# Fitting an antibody to a Micromonospora flavin reductase

How can one antibody surface accommodate both arginine-rich loops and helices that mix hydrophobic side chains with glutamates? This site on a Micromonospora flavin reductase poses that problem, since covering nonpolar surface can also strip water from nearby charges.

The target sequence: MSRASRPHLPMRPLWRCRRCGAEWPCQPARLALLVEYRADRTALLIYLSTLMAEAGEQLSQLNGHAAPERLTERFLSWARAR

The starting antibody Fv: VH: QVQLQESGPGLVKPSETLSLTCTVSGFSIKDYMIHWVRQAPGKGLEWLGVIDYEGDADYNTPFTSRLTISVDTSKNQFSLKLSSVTAADTAVYYCARSMASSLSHWGQGTLVTVSS VL: EIVLTQSPDFQSVTPKEKVTITCRASQSVSKELHWYQQKPDQSPKLLIKHASTLQSGIPSRFSGSGSGTDFTLTINSLEAEDAATYYCQQSKNDPITFGQGTKLEIK

Computed backbone of the complex, before any changes:
Amino acid sequence: MSRASRPHLPMRPLWRCRRCGAEWPCQPARLALLVEYRADRTALLIYLSTLMAEAGEQLSQLNGHAAPERLTERFLSWARAR
Amino acid sequence: QVQLQESGPGLVKPSETLSLTCTVSGFSIKDYMIHWVRQAPGKGLEWLGVIDYEGDADYNTPFTSRLTISVDTSKNQFSLKLSSVTAADTAVYYCARSMASSLSHWGQGTLVTVSS
Amino acid sequence: EIVLTQSPDFQSVTPKEKVTITCRASQSVSKELHWYQQKPDQSPKLLIKHASTLQSGIPSRFSGSGSGTDFTLTINSLEAEDAATYYCQQSKNDPITFGQGTKLEIK
């Protein structure tokens, strides 16, 4: 099975993209989510906030309980669109 | 409008190969993945596999030896071949698209009966 | 493989009643749980994505909740057209899997 056949989904607990290996949400995942939720920005932000909370907890545990940096920028800022 | 349409023979003899086509329109296949899902009469939904526009496919474990999913991008067509069929392969076969992970649009389904 | 177990398997309900269907995952699926409606002789139709987001065009009487292992689909005021089989589906792990279905009939 090829990594190209998989969607750009997060690999827990590291929260890297299963397909491209970048920090999730990677740029392709961001674009896919913006398209899927183009009529409902609020629903997208609610979903991403839930994932951000999960990721924050899991990443903190991996890093000696140190708070992960810039989670709001990583998970939310690109979806708020000015 | 988004459309997915399954087609193929409705009757296949045991031990032969079941061959289906999903023709899609109303969206760019570069942005989506196409899944195949089947449903035996009176039963639930069973995921068979998924493919992207580059032809990279992934299969549900019980089907890895018998199932091939492919794409012809020039025709906007996705194909399913299931070899060595038995009566247990009698089902309605669906194609469906996803972008992230939910199956947002489905074809109408096509019934394939495996019978002598 | 993640097993999704729905409850109940079957329910006969009166119009205008509130209906609750549950889906329990054998391990956490986070918010990666989706709900489908399948009417007789029709293909499945996406109702709810990511546990709680209503798909465009779906009536507001449908709602979803949950995270992790326990999820609920609610129909607030059942209508006759809601007679169907309902499936949950997880997308957290490959292979993606469906629940066994819950059939709703109208009394």

Every structure and binding outcome here comes from computation, with none measured. Residues are numbered sequentially along each chain, not by an antibody scheme. Each round mutates the baseline, the best design so far.

## Round 1

Is heavy-chain D to Y at position 58, with light-chain E to D at position 32, affinity-enhancing, affinity-reducing or neutral? It is predicted to be strongly affinity-reducing.

Heavy-chain D58 rests against target M1, while light-chain E32 touches and hydrogen-bonds to target Y47. The variant has no reliable placement. Aspartate may be too short or tyrosine too bulky, but we cannot separate the two.

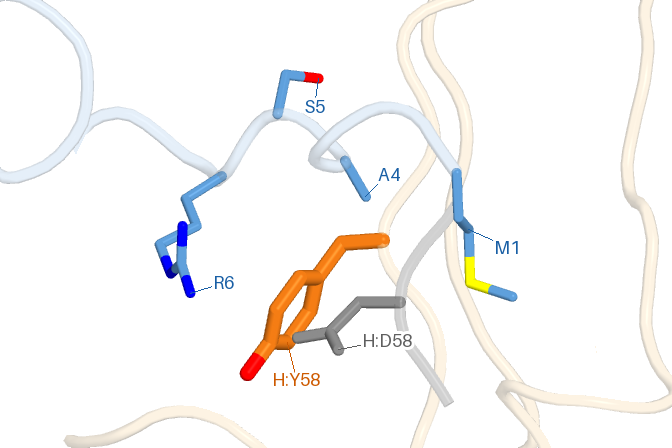
Heavy-chain D to Y at position 58, old side chain gray and new orange, with target M1, A4, S5 and R6 in blue. Each close-up shows one of several predicted models, with close polar atoms joined by dashes; a bond that most other predictions lack is treated as absent in the text.

## Round 2

How does light-chain K to V at position 31 change binding? It boosts predicted binding and becomes the baseline.

Both side chains lie against target Y47 and T50. Valine plausibly covers this patch without bringing a charge that needs water.

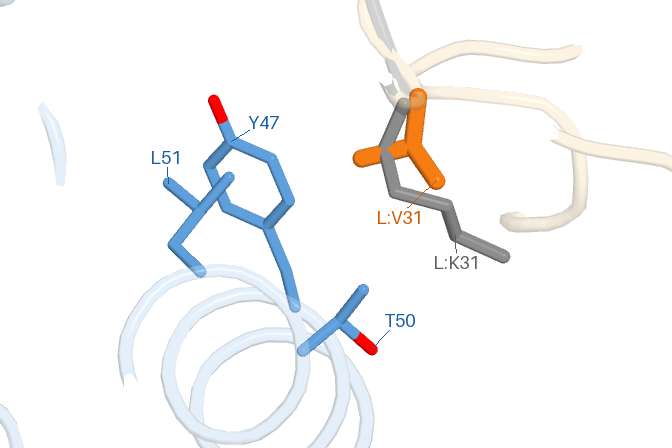
Light-chain K to V at position 31, with target Y47, T50 and L51.

## Round 3

How does light-chain S to V at position 30 compare with the baseline? It is predicted to underperform badly.

Serine hydrogen-bonds to target R12 and E54; with valine, no dependable complex emerges. A branched hydrocarbon probably suits these charged neighbours poorly.

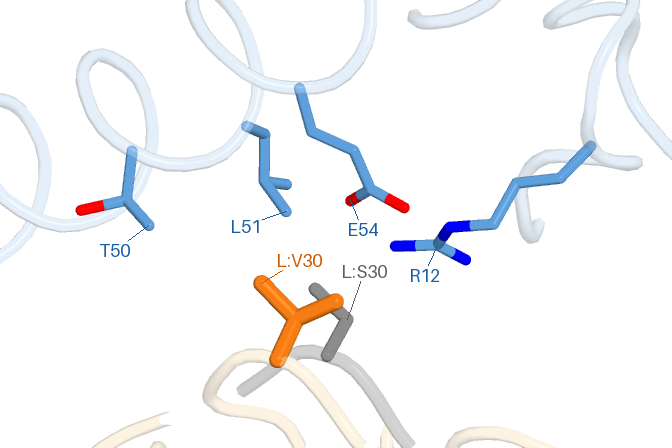
Light-chain S to V at position 30, with target R12 and E54.

## Round 4

True or false: heavy-chain D to N at position 52, with light-chain S to G at position 30, favors binding? False; modelled binding falls sharply.

Heavy-chain position 52 goes from a salt bridge with target R19 to a glancing contact, and light-chain G30 loses serine's hydrogen bonds. Light-chain D94 gains a salt bridge to target R18, but light-chain K92 approaches the like-charged target R12. Either mutation could be responsible.

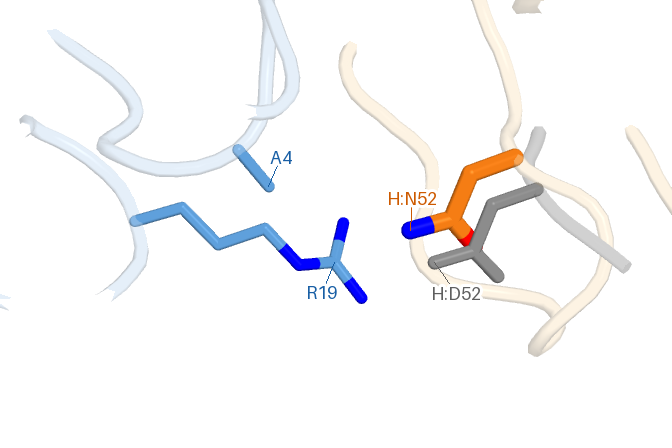
Heavy-chain D to N at position 52, with target A4 and R19.

## Round 5

Does heavy-chain D to N at position 56, with light-chain K to E at position 92, compromise recognition? No, predicted recognition is about the same, and the baseline stays.

Heavy-chain N56 keeps target S5 but releases A4. Light-chain E92 adds salt bridges to target R12 and R18, while light-chain T53 leaves target A43. The bridges may only repay the cost of shedding water.

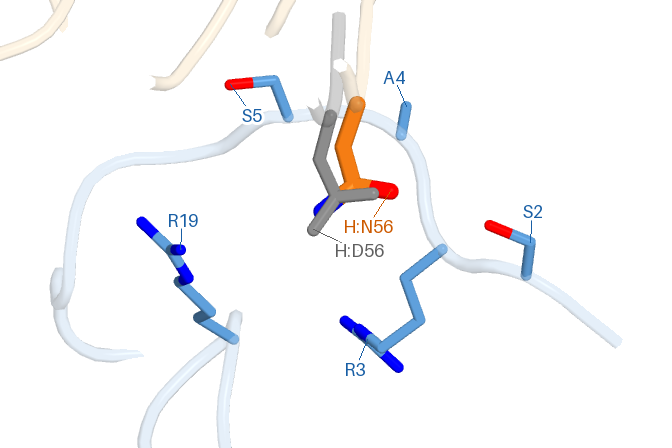
Heavy-chain D to N at position 56, with target A4 and S5.

## Round 6

How would you classify heavy-chain D to Q at position 56, with light-chain V to W at position 31? As strongly affinity-reducing, by prediction.

The original residues touch target A4 and S5, and Y47 and T50, respectively. The variant cannot be placed with confidence; tryptophan may overfill the space that valine fits.

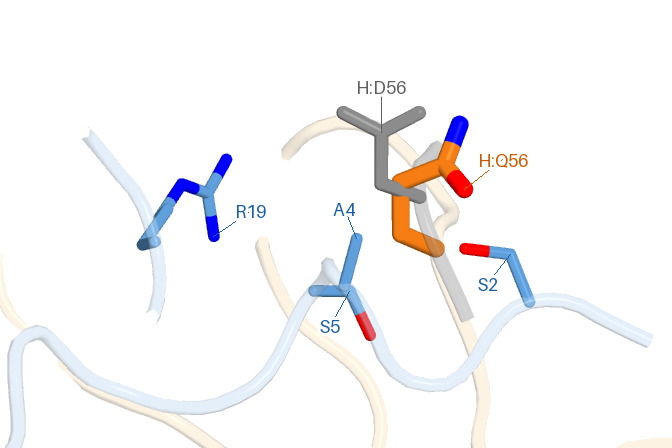
Heavy-chain D to Q at position 56, with target A4 and S5.

## Round 7

What does heavy-chain D to N at position 56, with light-chain H to L at position 50, do to binding? It severely erodes predicted binding.

Light-chain H50 lies against target Y37 and Y47, hydrogen-bonding to Y37. The variant's arrangement is uncertain. Since round 5 tolerates heavy-chain N56, suspicion falls on losing histidine's polar ring.

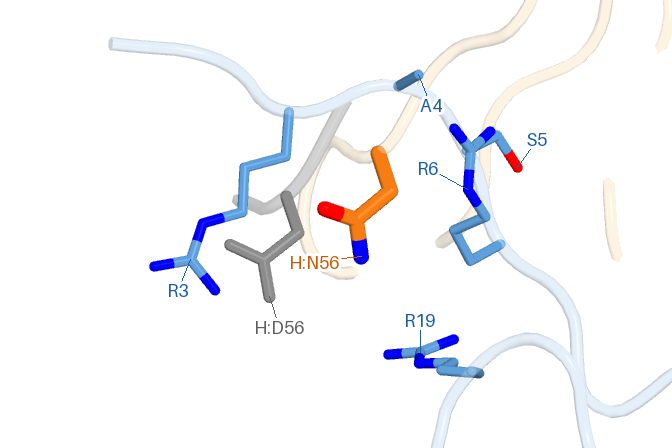
Heavy-chain D to N at position 56, with target A4, S5 and R6.

## Round 8

How does heavy-chain D to L at position 58, with light-chain K to G at position 92, fare? It is expected to underperform the baseline.

Heavy-chain position 58 only grazes the target either way. Light-chain G92 keeps the backbone hydrogen bond to target R18 but loses packing against R12, a plausible cause. Elsewhere, heavy-chain D56 gains a salt bridge to target R19, and light-chain T53 leaves target A43.

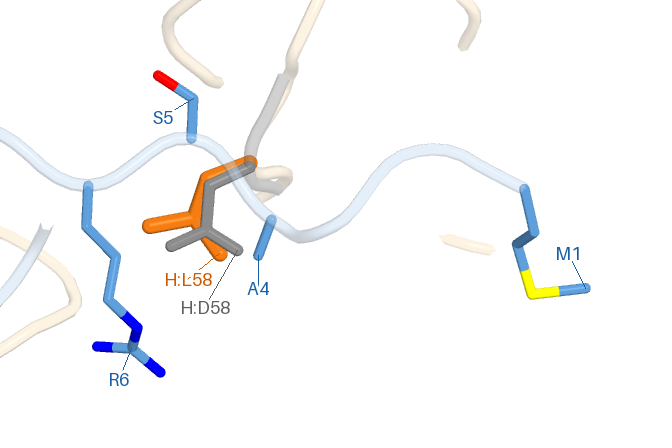
Heavy-chain D to L at position 58, with target A4 and S5.

## Round 9

True or false: heavy-chain M to L at position 99, with light-chain N to D at position 93, favors binding? True, by prediction, and both join the baseline.

Heavy-chain L99 keeps target A32 and V35 and reaches E36, with which heavy-chain A100 gains a backbone hydrogen bond. Light-chain position 93, previously without a steady partner, forms a salt bridge to target R18, although light-chain T53 leaves target A43. Packing, charge pairing or both may help.

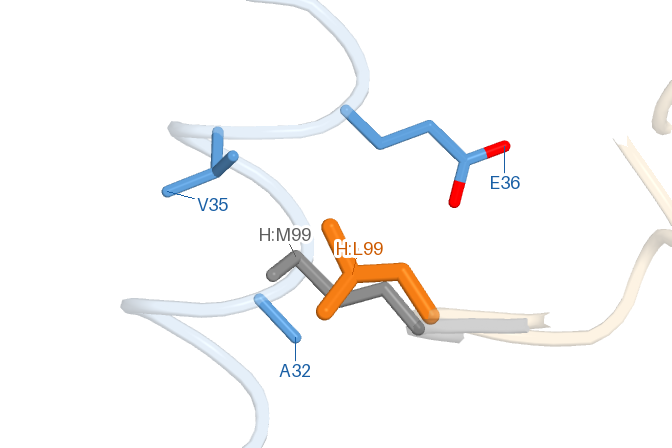
Heavy-chain M to L at position 99, with target A32, V35 and E36.

## Round 10

Does heavy-chain A to L at position 100, with light-chain K to Y at position 92, compromise recognition? No, predicted recognition improves greatly, and both carry forward.

In CDR-H3, alanine's backbone hydrogen bond to target E36 gives way to leucine nestling among target H8, L9, A32 and L33. Light-chain Y92 keeps its backbone bond to target R18 and adds packing against R12. Burying more nonpolar surface may explain the gain, though neither mutation is tested alone.

Light-chain partners also switch: target R12 trades a hydrogen bond with S30 for a salt bridge with E32, and target R18 trades D93 for D94.

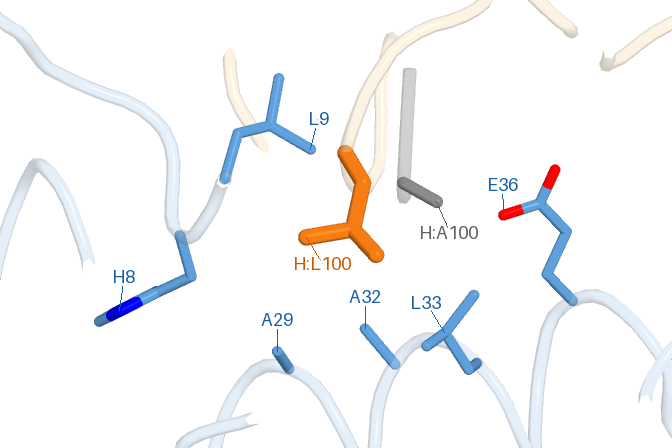
Heavy-chain A to L at position 100, with target H8, L9, A32 and L33.

## Round 11

Does heavy-chain D to L at position 56, with light-chain S to N at position 30, enhance affinity, reduce it or neither? It is predicted to be neutral, so the baseline stands.

Heavy-chain L56 retains the backbone hydrogen bond to target S5. Light-chain N30 still hydrogen-bonds to target E54, as light-chain Y92 now does too. Unlike valine or glycine, asparagine can apparently take over serine's polar role.

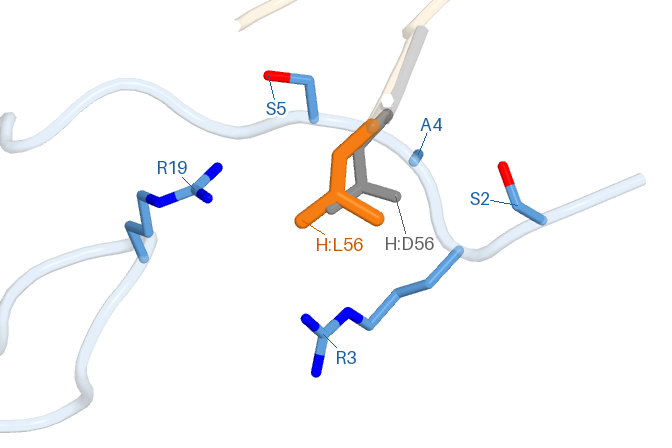
Heavy-chain D to L at position 56, with target A4 and S5.

## Round 12

How does heavy-chain D to Q at position 56, with light-chain D to Q at position 94, change binding? It leaves predicted binding much as it is; neither is kept.

Heavy-chain Q56 touches target A4 and S5 without the backbone bond. Light-chain positions 94 and 32 lose their salt bridges to target R18 and R12, suggesting that these contribute little overall.

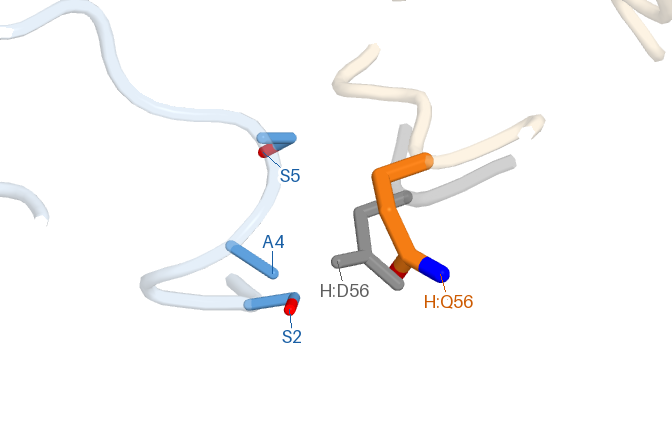
Heavy-chain D to Q at position 56, with target S2, A4 and S5.

## Round 13

How do light-chain K to L at position 49 and D to K at position 93 compare with the baseline? Together they are predicted to match it, and are not adopted.

Framework residue L49 still leans on target E36 and Y37 without lysine's polar bonds, and heavy-chain L100 gains contact with E36. Light-chain position 93 only brushes target R18, perhaps explaining why charge reversal is tolerated.

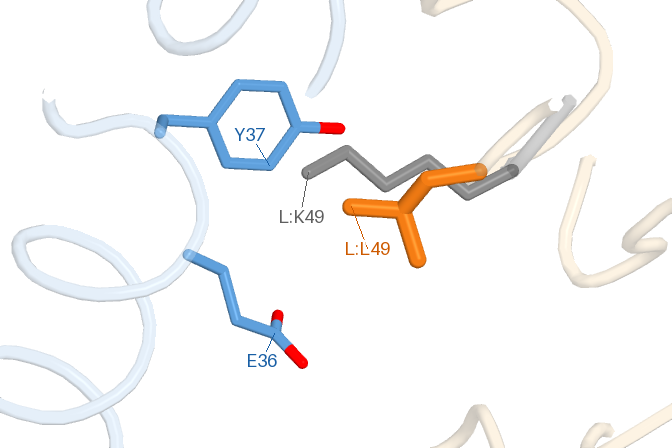
Light-chain K to L at position 49, with target E36 and Y37.

## Round 14

True or false: heavy-chain D to N at position 56, with light-chain D to L at position 93, favors binding? False; computed binding hardly moves, and the baseline remains.

Heavy-chain N56 preserves its contacts with target S5, though heavy-chain M33 loses its own. Light-chain L93 gives up only a faint contact with target R18, so little seems at stake.

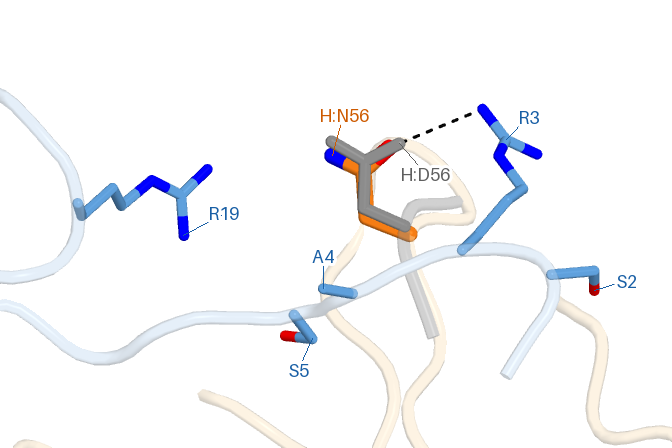
Heavy-chain D to N at position 56, with target S5 and R19.

## Round 15

Does heavy-chain E to Q at position 54 compromise recognition? No, modelled recognition is essentially unaffected, and the baseline holds.

A salt bridge to target R19 becomes a hydrogen bond. A neutral polar partner seems sufficient, perhaps because heavy-chain D52 also pairs with that arginine.

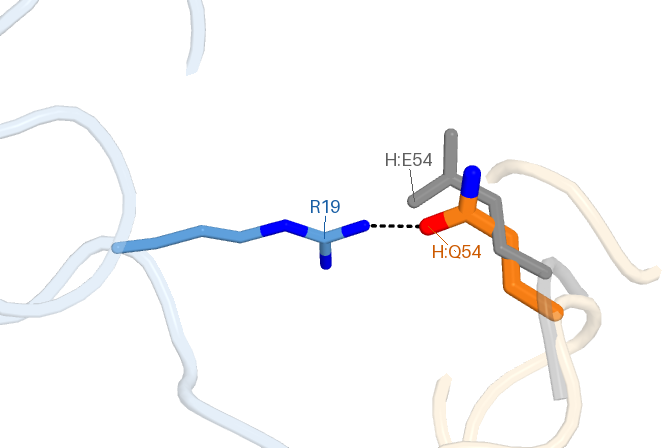
Heavy-chain E to Q at position 54, with target R19.

## Round 16

Is light-chain K to T at position 49 affinity-enhancing, affinity-reducing or neutral? Neutral, by prediction, so lysine stays.

Threonine loses target E36 and scarcely reaches Y37. New contacts may compensate: heavy-chain D56 forms a salt bridge to target R3, and heavy-chain S101 meets target L9.

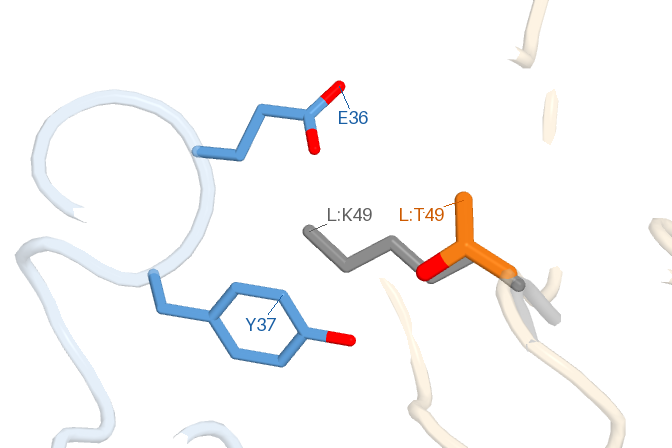
Light-chain K to T at position 49, with target E36 and Y37.

## Round 17

What does heavy-chain L to D at position 100, with light-chain H to Y at position 50, do to binding? It erodes predicted binding drastically.

Leucine occupies a largely nonpolar patch, and histidine hydrogen-bonds to target Y37 and Y47. The variant yields no trustworthy complex. A buried charge, an oversized ring or both could be responsible.

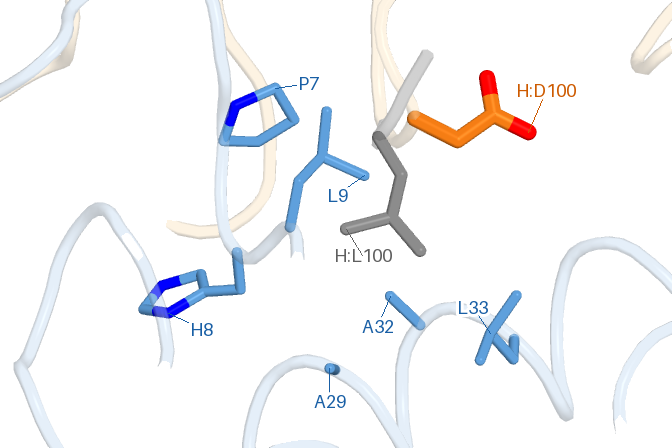
Heavy-chain L to D at position 100, with target H8, L9, A32 and L33.

## Round 18

How does heavy-chain D to S at position 52, with light-chain Y to F at position 92, fare? It is expected to match the baseline, which stays.

Heavy-chain S52 loses the bonds to target S5 and R19, hinting that round 4 suffers more from its glycine. Light-chain F92 preserves the contacts with target R12 and R18, so tyrosine's hydroxyl appears dispensable.

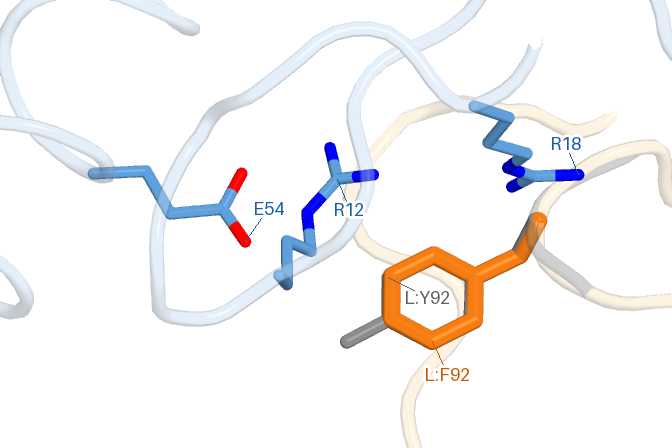
Light-chain Y to F at position 92, with target R12, R18 and E54.

## What this target wants

The best design comes from round 10 and is predicted to bind far better than the start. It carries heavy-chain L99 and L100 with light-chain V31, Y92 and D93.

Its sequence: VH: QVQLQESGPGLVKPSETLSLTCTVSGFSIKDYMIHWVRQAPGKGLEWLGVIDYEGDADYNTPFTSRLTISVDTSKNQFSLKLSSVTAADTAVYYCARSLLSSLSHWGQGTLVTVSS VL: EIVLTQSPDFQSVTPKEKVTITCRASQSVSVELHWYQQKPDQSPKLLIKHASTLQSGIPSRFSGSGSGTDFTLTINSLEAEDAATYYCQQSYDDPITFGQGTKLEIK

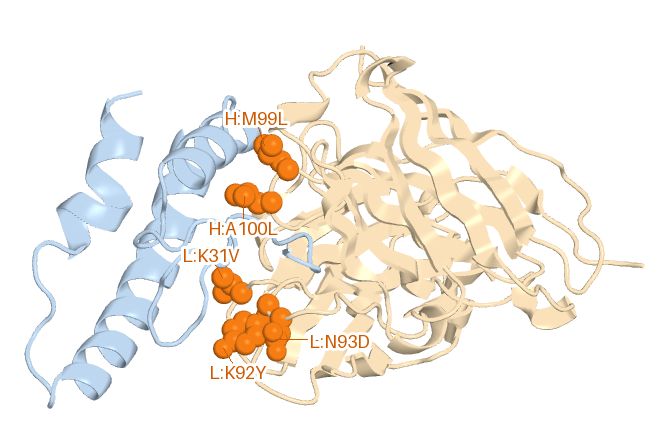
The final complex, target pale blue and binder pale orange, with side chains that differ from the start as orange spheres.

The predictions favor leucines at heavy-chain positions 99 and 100, against the patch around target A32, and an aromatic ring at light-chain position 92, against target R12. That evidence comes from paired mutations. Single mutations support compact, nonpolar valine at light-chain position 31 and a small hydrogen-bonding residue at position 30. Light-chain E32 and H50, facing the target's tyrosines, seem worth preserving.

Charge appears less important at heavy-chain positions 54 and 56 and light-chain positions 49, 93 and 94. The predictions discourage removing the polar side chain at light-chain position 30. More tentatively, they warn against great bulk at light-chain position 31, glycine at light-chain position 92 and a negative charge at heavy-chain position 100.